Client: My target is a bacterial thioredoxin family protein: MPTPRIELLWWPGCPSHPRAKTMLAEALREHGLDPERIEARQVLTLEEARAEAFVGSPTIRISGVDIAPPDDPTPALTCRLYFDRDGRPGPLPDPRDLRDALDRAISTA

The starting binder is this nanobody: QLQLVESGGGLVQAGGSMRLSCAASRNIDGVMMGWHRQAPGKQRELVAKIFEDYAQYADSVKGRFTISRDNTKNTVYLQMNSLKVEDTAVYYCAALDHYEFEFYWGQGTQVTVSS

Predicted structure:
């Protein structure tokens, strides 16, 4: 059974990734997927950020696609600013965007 | 628990320059600071943000606006050059504390660019 690749990229200068991992794990459980499948990877240097196309922490990719594609793709060691569907800014993507990304990825299995 | 007070807005002719300041009520080290704006009839949009040394800008202002911060004064700045009529808006200072998951707005300062 093919399952989507689940990536969490993070930089330790931004403290948001534990809550991002919790949110991601909950969404995976709702979809019948094992949270142990989360591939968490630390990004420590600008060279690593360039290699990963990492634009800031946390970054969540489902099947290689950022669940909230950035407007500025410039690699950086920084925190991300996300906007929820109500337009409110925050440190994490909207859980609805995560669920939609998982729905799309699972529909091909 | 974090108050933000903007200053420096006003009327400026197109092509002119203006600097906005935002004073924070406490230490902003480790806090993402930003400027947003809301033009009449439009939704509030991000203009610029800065975390430590990394600044990012909306496409509409790249090359014209510069965000900077002075942590010793708990202040963030927006230098606006080559102003256009479409830059007319209320400009809001913003802060996101990633440790507390708290977001704060200032009261806003009006910038009006006349042709």
């Amino acid at each position: 059974m093919p399952t989507p690749r689940i990536e969490l990229l993070w930089w330790p200068g931004c403290p948001s990734h534990p809550r991002a991992k919790t949110m991601l794990a909950e969404a995976l459980r709702e979809h019948g997927l094992d949270p142990e499948r989360i591939e968490a990877r630390q990004v420590l240097t600008l060279e690593e950020a360039r290699a990963e196309a990492f634009v800031g922490s946390p970054t969540i990719r489902i099947s290689g696609v950022d669940i909230a594609p950035p407007d500025d793709p410039t690699p950086a060691l920084t925190c991300r600013l996300y906007f929820d569907r109500d337009g409110r800014p925050g440190p994490l993507p909207d859980p609805r965007d995560l669920r939609d990304a998982l729905d799309r990825a699972i529909s091909t299995a | 628990q974090l108050q933000l007070v903007e200053s420096g807005g006003g009327l400026v002719q197109a092509g002119g320059s203006m600097r906005l300041s935002c004073a924070a009520s406490r230490n902003i080290d480790g806090v993402m600071m930003g400027w947003h704006r809301q033009a009449p009839g439009k939704q509030r949009e991000l203009v610029a943000k800065i975390f430590e040394d990394y600044a990012q800008y909306a496409d509409s202002v790249k090359g014209r606006f510069t965000i900077s911060r002075d942590n010793t004064k708990n202040t963030v700045y927006l230098q606006m050059n080559s102003l256009k009529v479409e830059d007319t808006a209320v400009y809001y200072c913003a802060a996101l504390d990633h440790y507390e998951f708290e977001f704060y707005w200032g009261q806003g300062t009006q910038v009006t660019v006349s042709s």

Where do they meet?

Consultant: Mostly on the target's loops. Numbering runs sequentially along each chain, with no antibody scheme. The binder's CDR3 covers target Cys14, Pro15, Cys79 and Pro89 to Pro91, and reaches Arg19 on a helix. CDR2 meets target Trp11, Thr78 and Leu81, while the framework rests against target Leu81, Phe83 and Pro89. All structures and shifts in binding discussed here are computed, and none has been checked by experiment.

Client: What happens with K49N, E52I, F101L and F103R?

Consultant: Binder Lys49 rests on target Leu81, and Glu52 grazes target Trp11. Binder Phe101 covers target Ser16, Arg19, Pro91 and Leu92, and Phe103 meets target Pro89. This candidate is predicted to bind much more weakly, so the starting design remains the current lead. No reliable complex emerges, though shrinking or charging several packing side chains may be responsible.

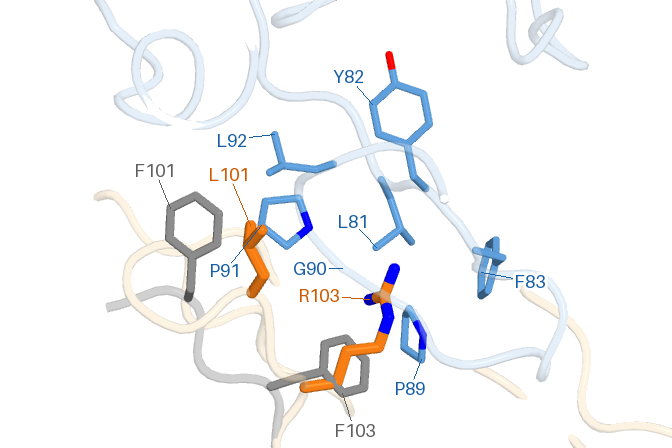
F101L and F103R are overlaid on the starting pose near target Pro89, Pro91 and Leu92, with old side chains gray, new ones orange and target residues blue. The close-ups each come from a single predicted structure, whose polar contacts are dashed; the description keeps to bonds found in a majority of the models.

Client: What about H98Y and F101E in CDR3?

Consultant: Binder His98 sits among target Cys14, Pro15, Cys79 and Pro91 and hydrogen-bonds to the target's Arg80 backbone, while Phe101 lies against target Arg19. The pair is predicted to bind much more tightly and becomes the current lead. Tyr98 keeps histidine's contacts and adds packing against target Arg80. Glu101 gives up target Ser16 and Leu92 but forms a salt bridge with Arg19. Fuller packing and charge pairing may both help.

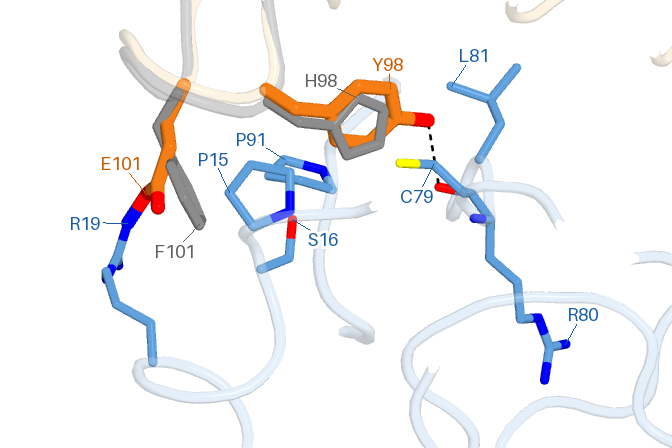
H98Y and F101E appear with target Pro15, Arg19, Arg80 and Pro91.

Client: And adding Y99L and E102K?

Consultant: In CDR3, Tyr99 leans on target Pro15, and Glu102 has no lasting contact. Predicted binding is about the same, so neither mutation is kept. Leu99 still meets Pro15 and Lys102 stays free, suggesting that this proline contact can do without an aromatic ring.

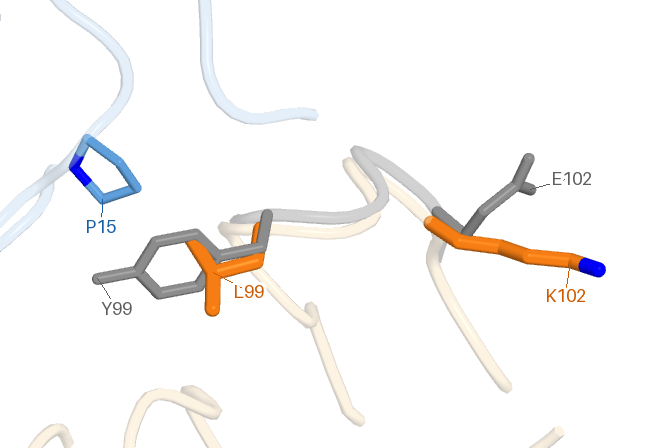
Y99L and E102K are shown with target Pro15.

Client: Suppose Y99L and E102K come with F103V?

Consultant: That also replaces the CDR3 ring lying on target Pro89. The candidate is predicted to bind much more weakly than the current lead and has no dependable pose. Only F103V separates it from the previous candidate, so the smaller side chain seems costly in this combination, perhaps because the loop also lacks Tyr99.

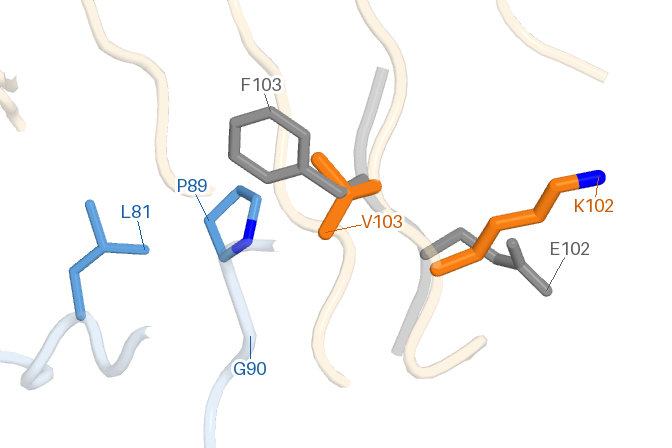
F103V and E102K appear with target Leu81, Pro89 and Gly90.

Client: How do F51V and Y54W fare in CDR2?

Consultant: Binder Phe51 contacts target Trp11 and Cys79, and Tyr54 contacts target Ala76 and Thr78. Much weaker binding is predicted, and the pair is dropped. Its placement is uncertain, but valine may leave a gap beside Trp11, or the new tryptophan may crowd the target loop.

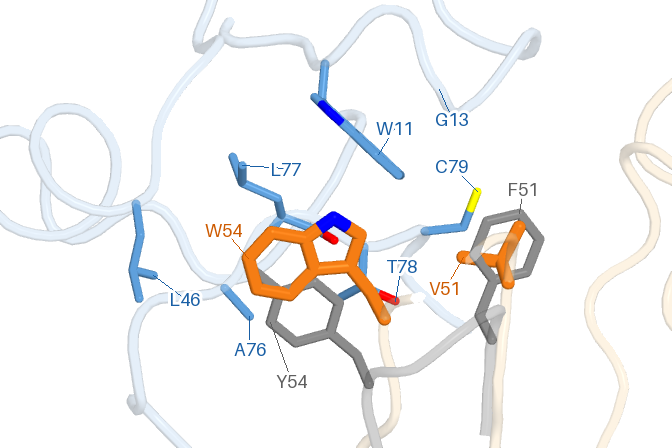
F51V and Y54W are drawn with target Trp11, Ala76, Thr78 and Cys79.

Client: What of F51I, Y54R and L96F?

Consultant: These alter the same CDR2 contacts, plus CDR3's Leu96, which lies against target Gly90 and Pro91. This set is predicted to bind far more weakly, leaving the lead unchanged. Without a credible pose, I can only suggest that the ring at 51 is missed or that phenylalanine fits poorly at 96.

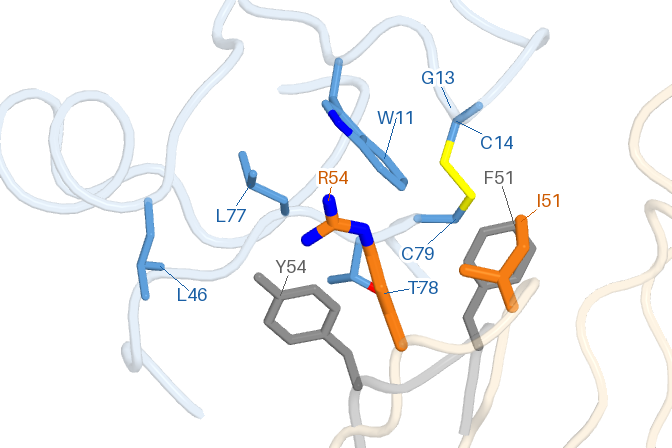
F51I and Y54R appear near target Trp11, Thr78 and Cys79.

Client: And K49F, Y54F and Y98V?

Consultant: Binder Lys49 touches target Leu81, Tyr54 touches target Ala76 and Thr78, and Tyr98 sits between target Pro15, Cys79 and Pro91. The prediction is much weaker binding, so none is retained. New contacts are unresolved; short, branched valine may not span the space tyrosine fills.

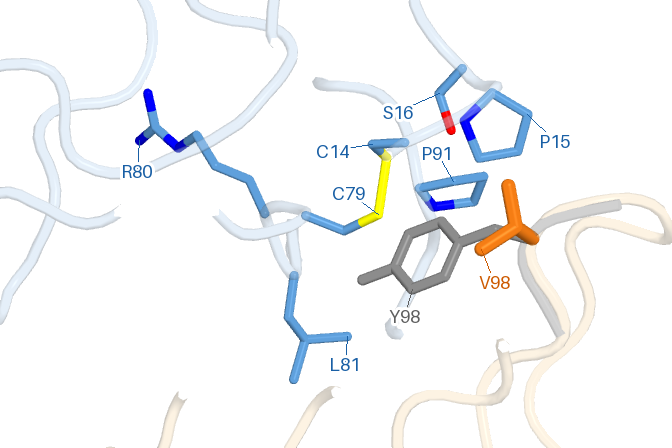
Y98V is overlaid on the lead's pose among target Pro15, Cys79 and Pro91.

Client: What do F51Y, Q56N and L96N do?

Consultant: Binder Phe51 meets target Trp11 and Cys79, CDR2's Gln56 brushes target Asp72, and Leu96 meets target Gly90 and Pro91. The candidate is expected to bind much more weakly and is set aside. It cannot be placed reliably. Polar groups at 51 and 96 could be costly if they shed water without finding hydrogen-bond partners.

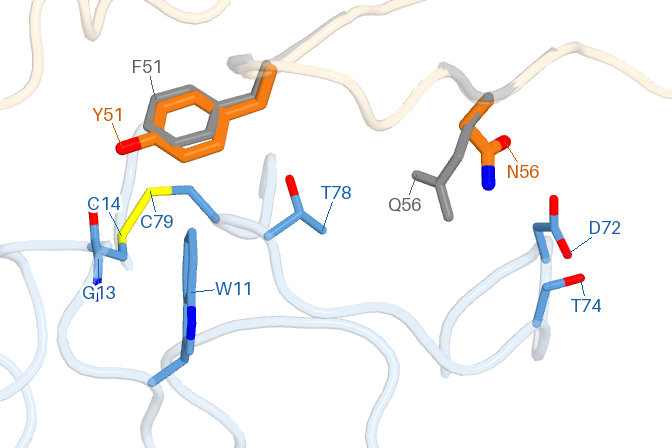
F51Y and Q56N are overlaid on the lead's pose near target Trp11, Asp72 and Cys79.

Client: How about L96Q, Y99W and E101D?

Consultant: In CDR3, Leu96 covers target Gly90 and Pro91, Tyr99 touches target Pro15, and Glu101 pairs with target Arg19. This is predicted to bind much more weakly, so the lead stands. No trustworthy structure results. Glutamine adds polarity at a nonpolar contact, and aspartate keeps the charge with less reach; either might matter.

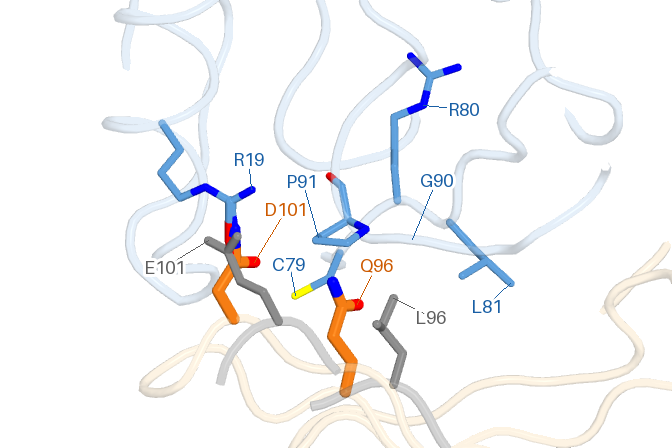
L96Q and E101D appear with target Arg19, Gly90 and Pro91.

Client: What about G30Y and M33V in CDR1?

Consultant: Neither Gly30 nor Met33 touches the target consistently. Predicted binding is essentially unchanged, and the pair is not adopted. Tyr30 just reaches target Gly13, and Val33 makes no steady contact. Elsewhere, binder Leu46 loses target Leu81 and binder Trp105 loses target Pro89, with no evident net cost.

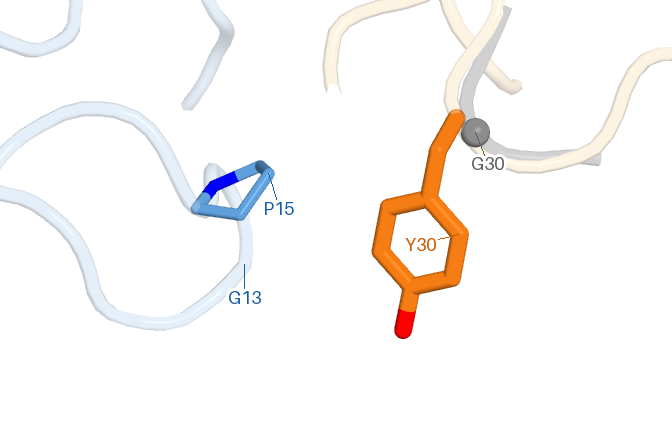
G30Y is shown with target Gly13 and Pro15.

Client: And K49V with Y98F?

Consultant: Binder Lys49 lies along target Leu81, while Tyr98 packs centrally and hydrogen-bonds to the target's Arg80 backbone. The pair is predicted to bind far more weakly and is discarded. Its geometry is unclear. Phenylalanine lacks the hydroxyl, and valine lacks lysine's length and charge, so the loss cannot be assigned to the hydrogen bond.

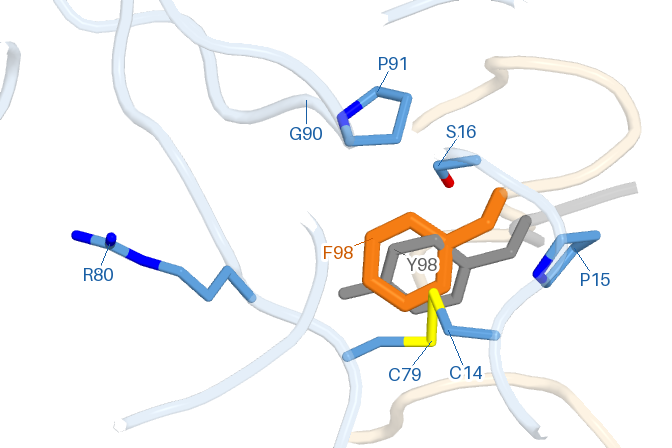
Y98F is overlaid on the lead's pose near target Cys79, Arg80 and Pro91.

Client: What comes of Y54V, E102K and F103V?

Consultant: Binder Tyr54 covers target Ala76 and Thr78, Glu102 has no steady partner, and Phe103 covers target Pro89. This candidate is predicted to bind more tightly, and all three mutations join the current lead. Val54 keeps Thr78, Val103 keeps Pro89, Lys102 remains free, and binder Leu46 gains target Phe83. The smaller side chains may let the binder settle differently. E102K and F103V fare poorly alongside Y99L, so their effect appears to depend on context.

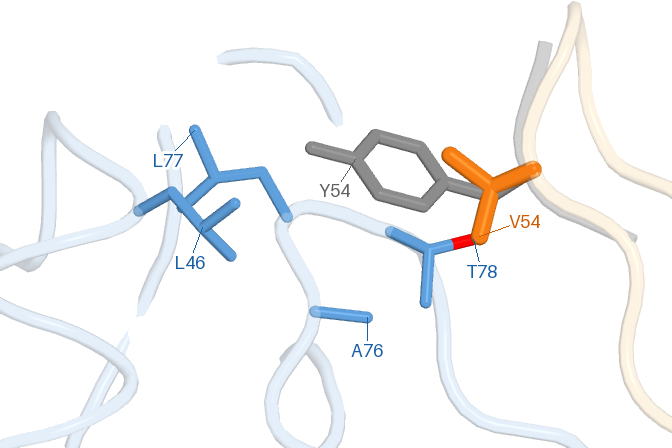
Y54V appears beside target Ala76, Leu77 and Thr78.

Client: From that lead, what about F51N, L96V and Y99T?

Consultant: Binder Phe51 rests on target Trp11 and Cys79, Leu96 on target Gly90 and Pro91, and Tyr99 on target Pro15. Binding is predicted to be much weaker, and nothing carries forward. There is no convincing pose, but all three replacements are smaller and plausibly remove too much packing.

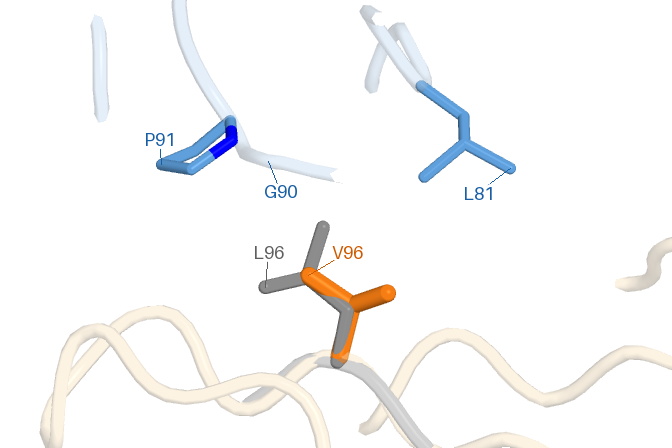
L96V is overlaid on the lead's pose near target Leu81, Gly90 and Pro91.

Client: And Y98F, Y99H and E101R?

Consultant: Binder Tyr98 bonds to the target's Arg80 backbone, Tyr99 meets target Pro15, and Glu101 bridges to target Arg19. The candidate is predicted to bind much more weakly, so the lead holds. Its contacts cannot be read, though repulsion between the new Arg101 and target Arg19 is a reasonable suspect.

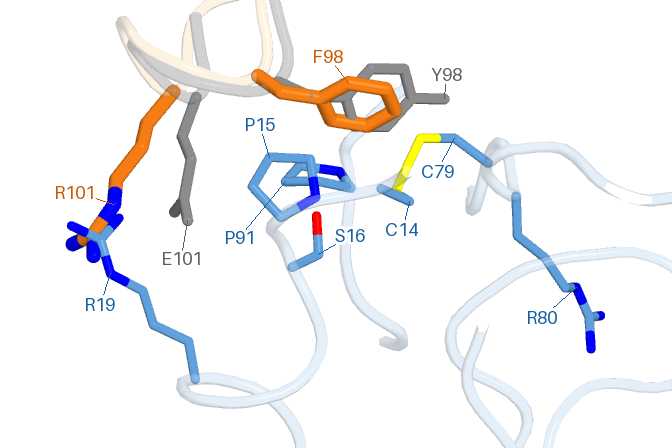
Y98F and E101R are overlaid on the lead's pose with target Pro15, Arg19 and Arg80.

Client: How do M32V, K49I and Y57N compare?

Consultant: CDR1's Met32 now skims target Cys79 and Leu81. In CDR2, Lys49 rests on target Leu81 and Tyr57 brushes target Asp72. The set is predicted to bind far more weakly and is left behind. No clear arrangement emerges; branched residues at 32 and 49 may lack the reach of the flexible originals.

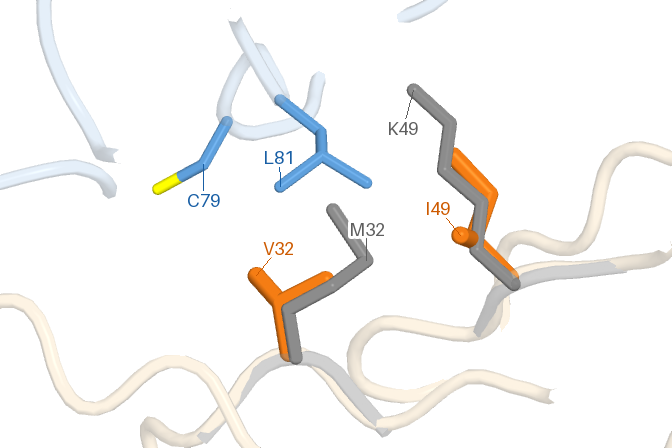
K49I and M32V are overlaid on the lead's pose beside target Cys79 and Leu81.

Client: What happens with M32Y, Q56H and Y98A?

Consultant: Binder Met32 lightly touches target Cys79 and Leu81, Gln56 grazes target Val55, Asp72, Thr74 and Ala76, and Tyr98 nestles against target Cys14, Pro15, Cys79 and Pro91. Much weaker binding is predicted, so the lead stays. The binder adopts another pose, with Tyr32 on target His31, Ala98 grazing target Gly32 and Leu33, and His56 free. Emptying position 98 may help destabilize the original arrangement.

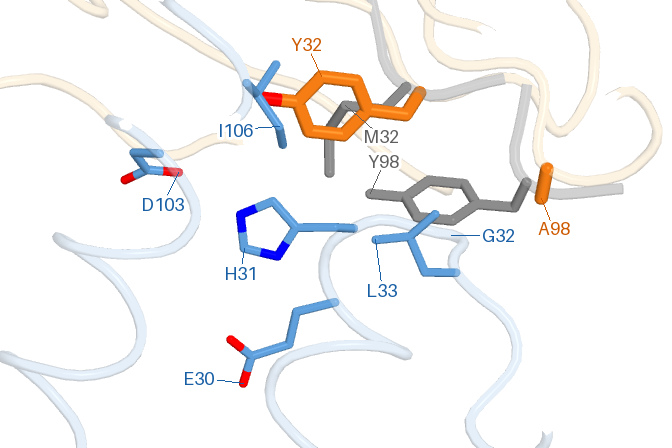
Y98A and M32Y appear on superimposed binders near target His31, Gly32 and Leu33.

Client: What about L96V, Y98D, E101L and V103I?

Consultant: These CDR3 positions cover target Pro89 to Pro91, with Tyr98 also reaching target Cys79 and Glu101 pairing with target Arg19. This candidate is predicted to bind much more weakly and is not kept. Its pose is unresolved, but leucine cannot form the salt bridge, and aspartate would put charge in largely nonpolar surroundings.

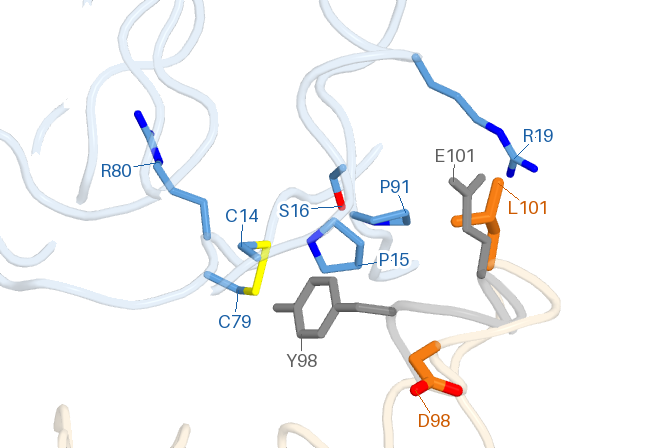
Y98D and E101L are overlaid on the lead's pose with target Arg19, Cys79 and Pro91.

Client: And I28L, M33V, A55G and Y98M?

Consultant: Ile28 and Met33 in CDR1 and Ala55 in CDR2 have no stable target contacts. Binder Tyr98 touches target Cys14, Pro15, Cys79 and Pro91 and bonds to the Arg80 backbone. The candidate is predicted to bind more tightly and becomes the current lead. Met98 retains Pro15, Cys79 and Pro91 without the hydrogen bond. Binder Met32 settles onto target Cys79, Gln56 hydrogen-bonds to the target's Val55 backbone, and the backbone of binder Tyr57 bonds to target Asp72. Methionine may mold to the site while glycine lets CDR2 adjust, but no mutation can be credited alone.

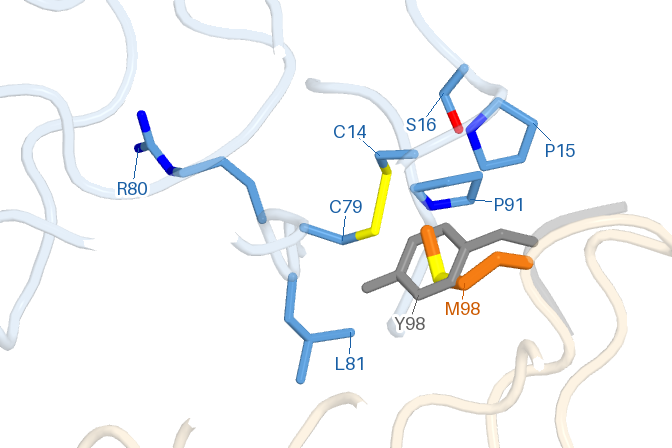
Y98M is shown among target Pro15, Cys79, Arg80 and Pro91.

Client: Which design is best overall?

Consultant: That lead, which is predicted to bind much more tightly than the start and has a confidently modelled interface. It carries I28L, M33V, Y54V, A55G, H98M, F101E, E102K and F103V.

Its sequence is: QLQLVESGGGLVQAGGSMRLSCAASRNLDGVMVGWHRQAPGKQRELVAKIFEDVGQYADSVKGRFTISRDNTKNTVYLQMNSLKVEDTAVYYCAALDMYEEKVYWGQGTQVTVSS

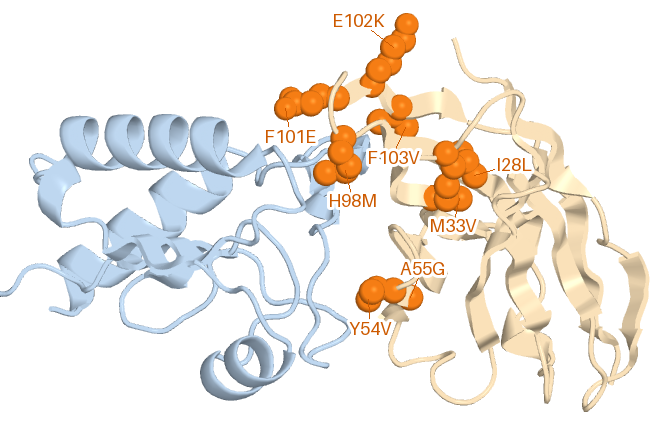
The whole final complex shows the target in pale blue and the binder in pale orange, with side chains that differ from the start as orange spheres.

Client: So what does this target want from a binder?

Consultant: The predictions favor nonpolar packing around target Pro15, Cys79 and Pro91, flanked by polar contacts. Binder position 98 suits a sizeable uncharged residue, methionine or tyrosine, and its hydrogen bond appears dispensable. Glutamate at 101 complements target Arg19. On another flank, binder Gln56, Tyr57 and framework Lys62 engage target Asp72, the lysine through a salt bridge.

They also favor keeping binder Phe51 against target Trp11, Leu96 against target Gly90 and Pro91, and Lys49 along target Leu81, where it finally also bonds to the target's Cys79 backbone. Every candidate replacing one of these is predicted to bind much more weakly, although each includes other mutations. Framework His36, Leu46 and Trp105 complete the packing on target Leu81, Phe83 and Pro89.

Valine can serve at binder positions 54 and 103 together, with Tyr99 retained. The predictions argue against small or acidic residues at 98, positive charge at 101, and removing the rings at both 99 and 103.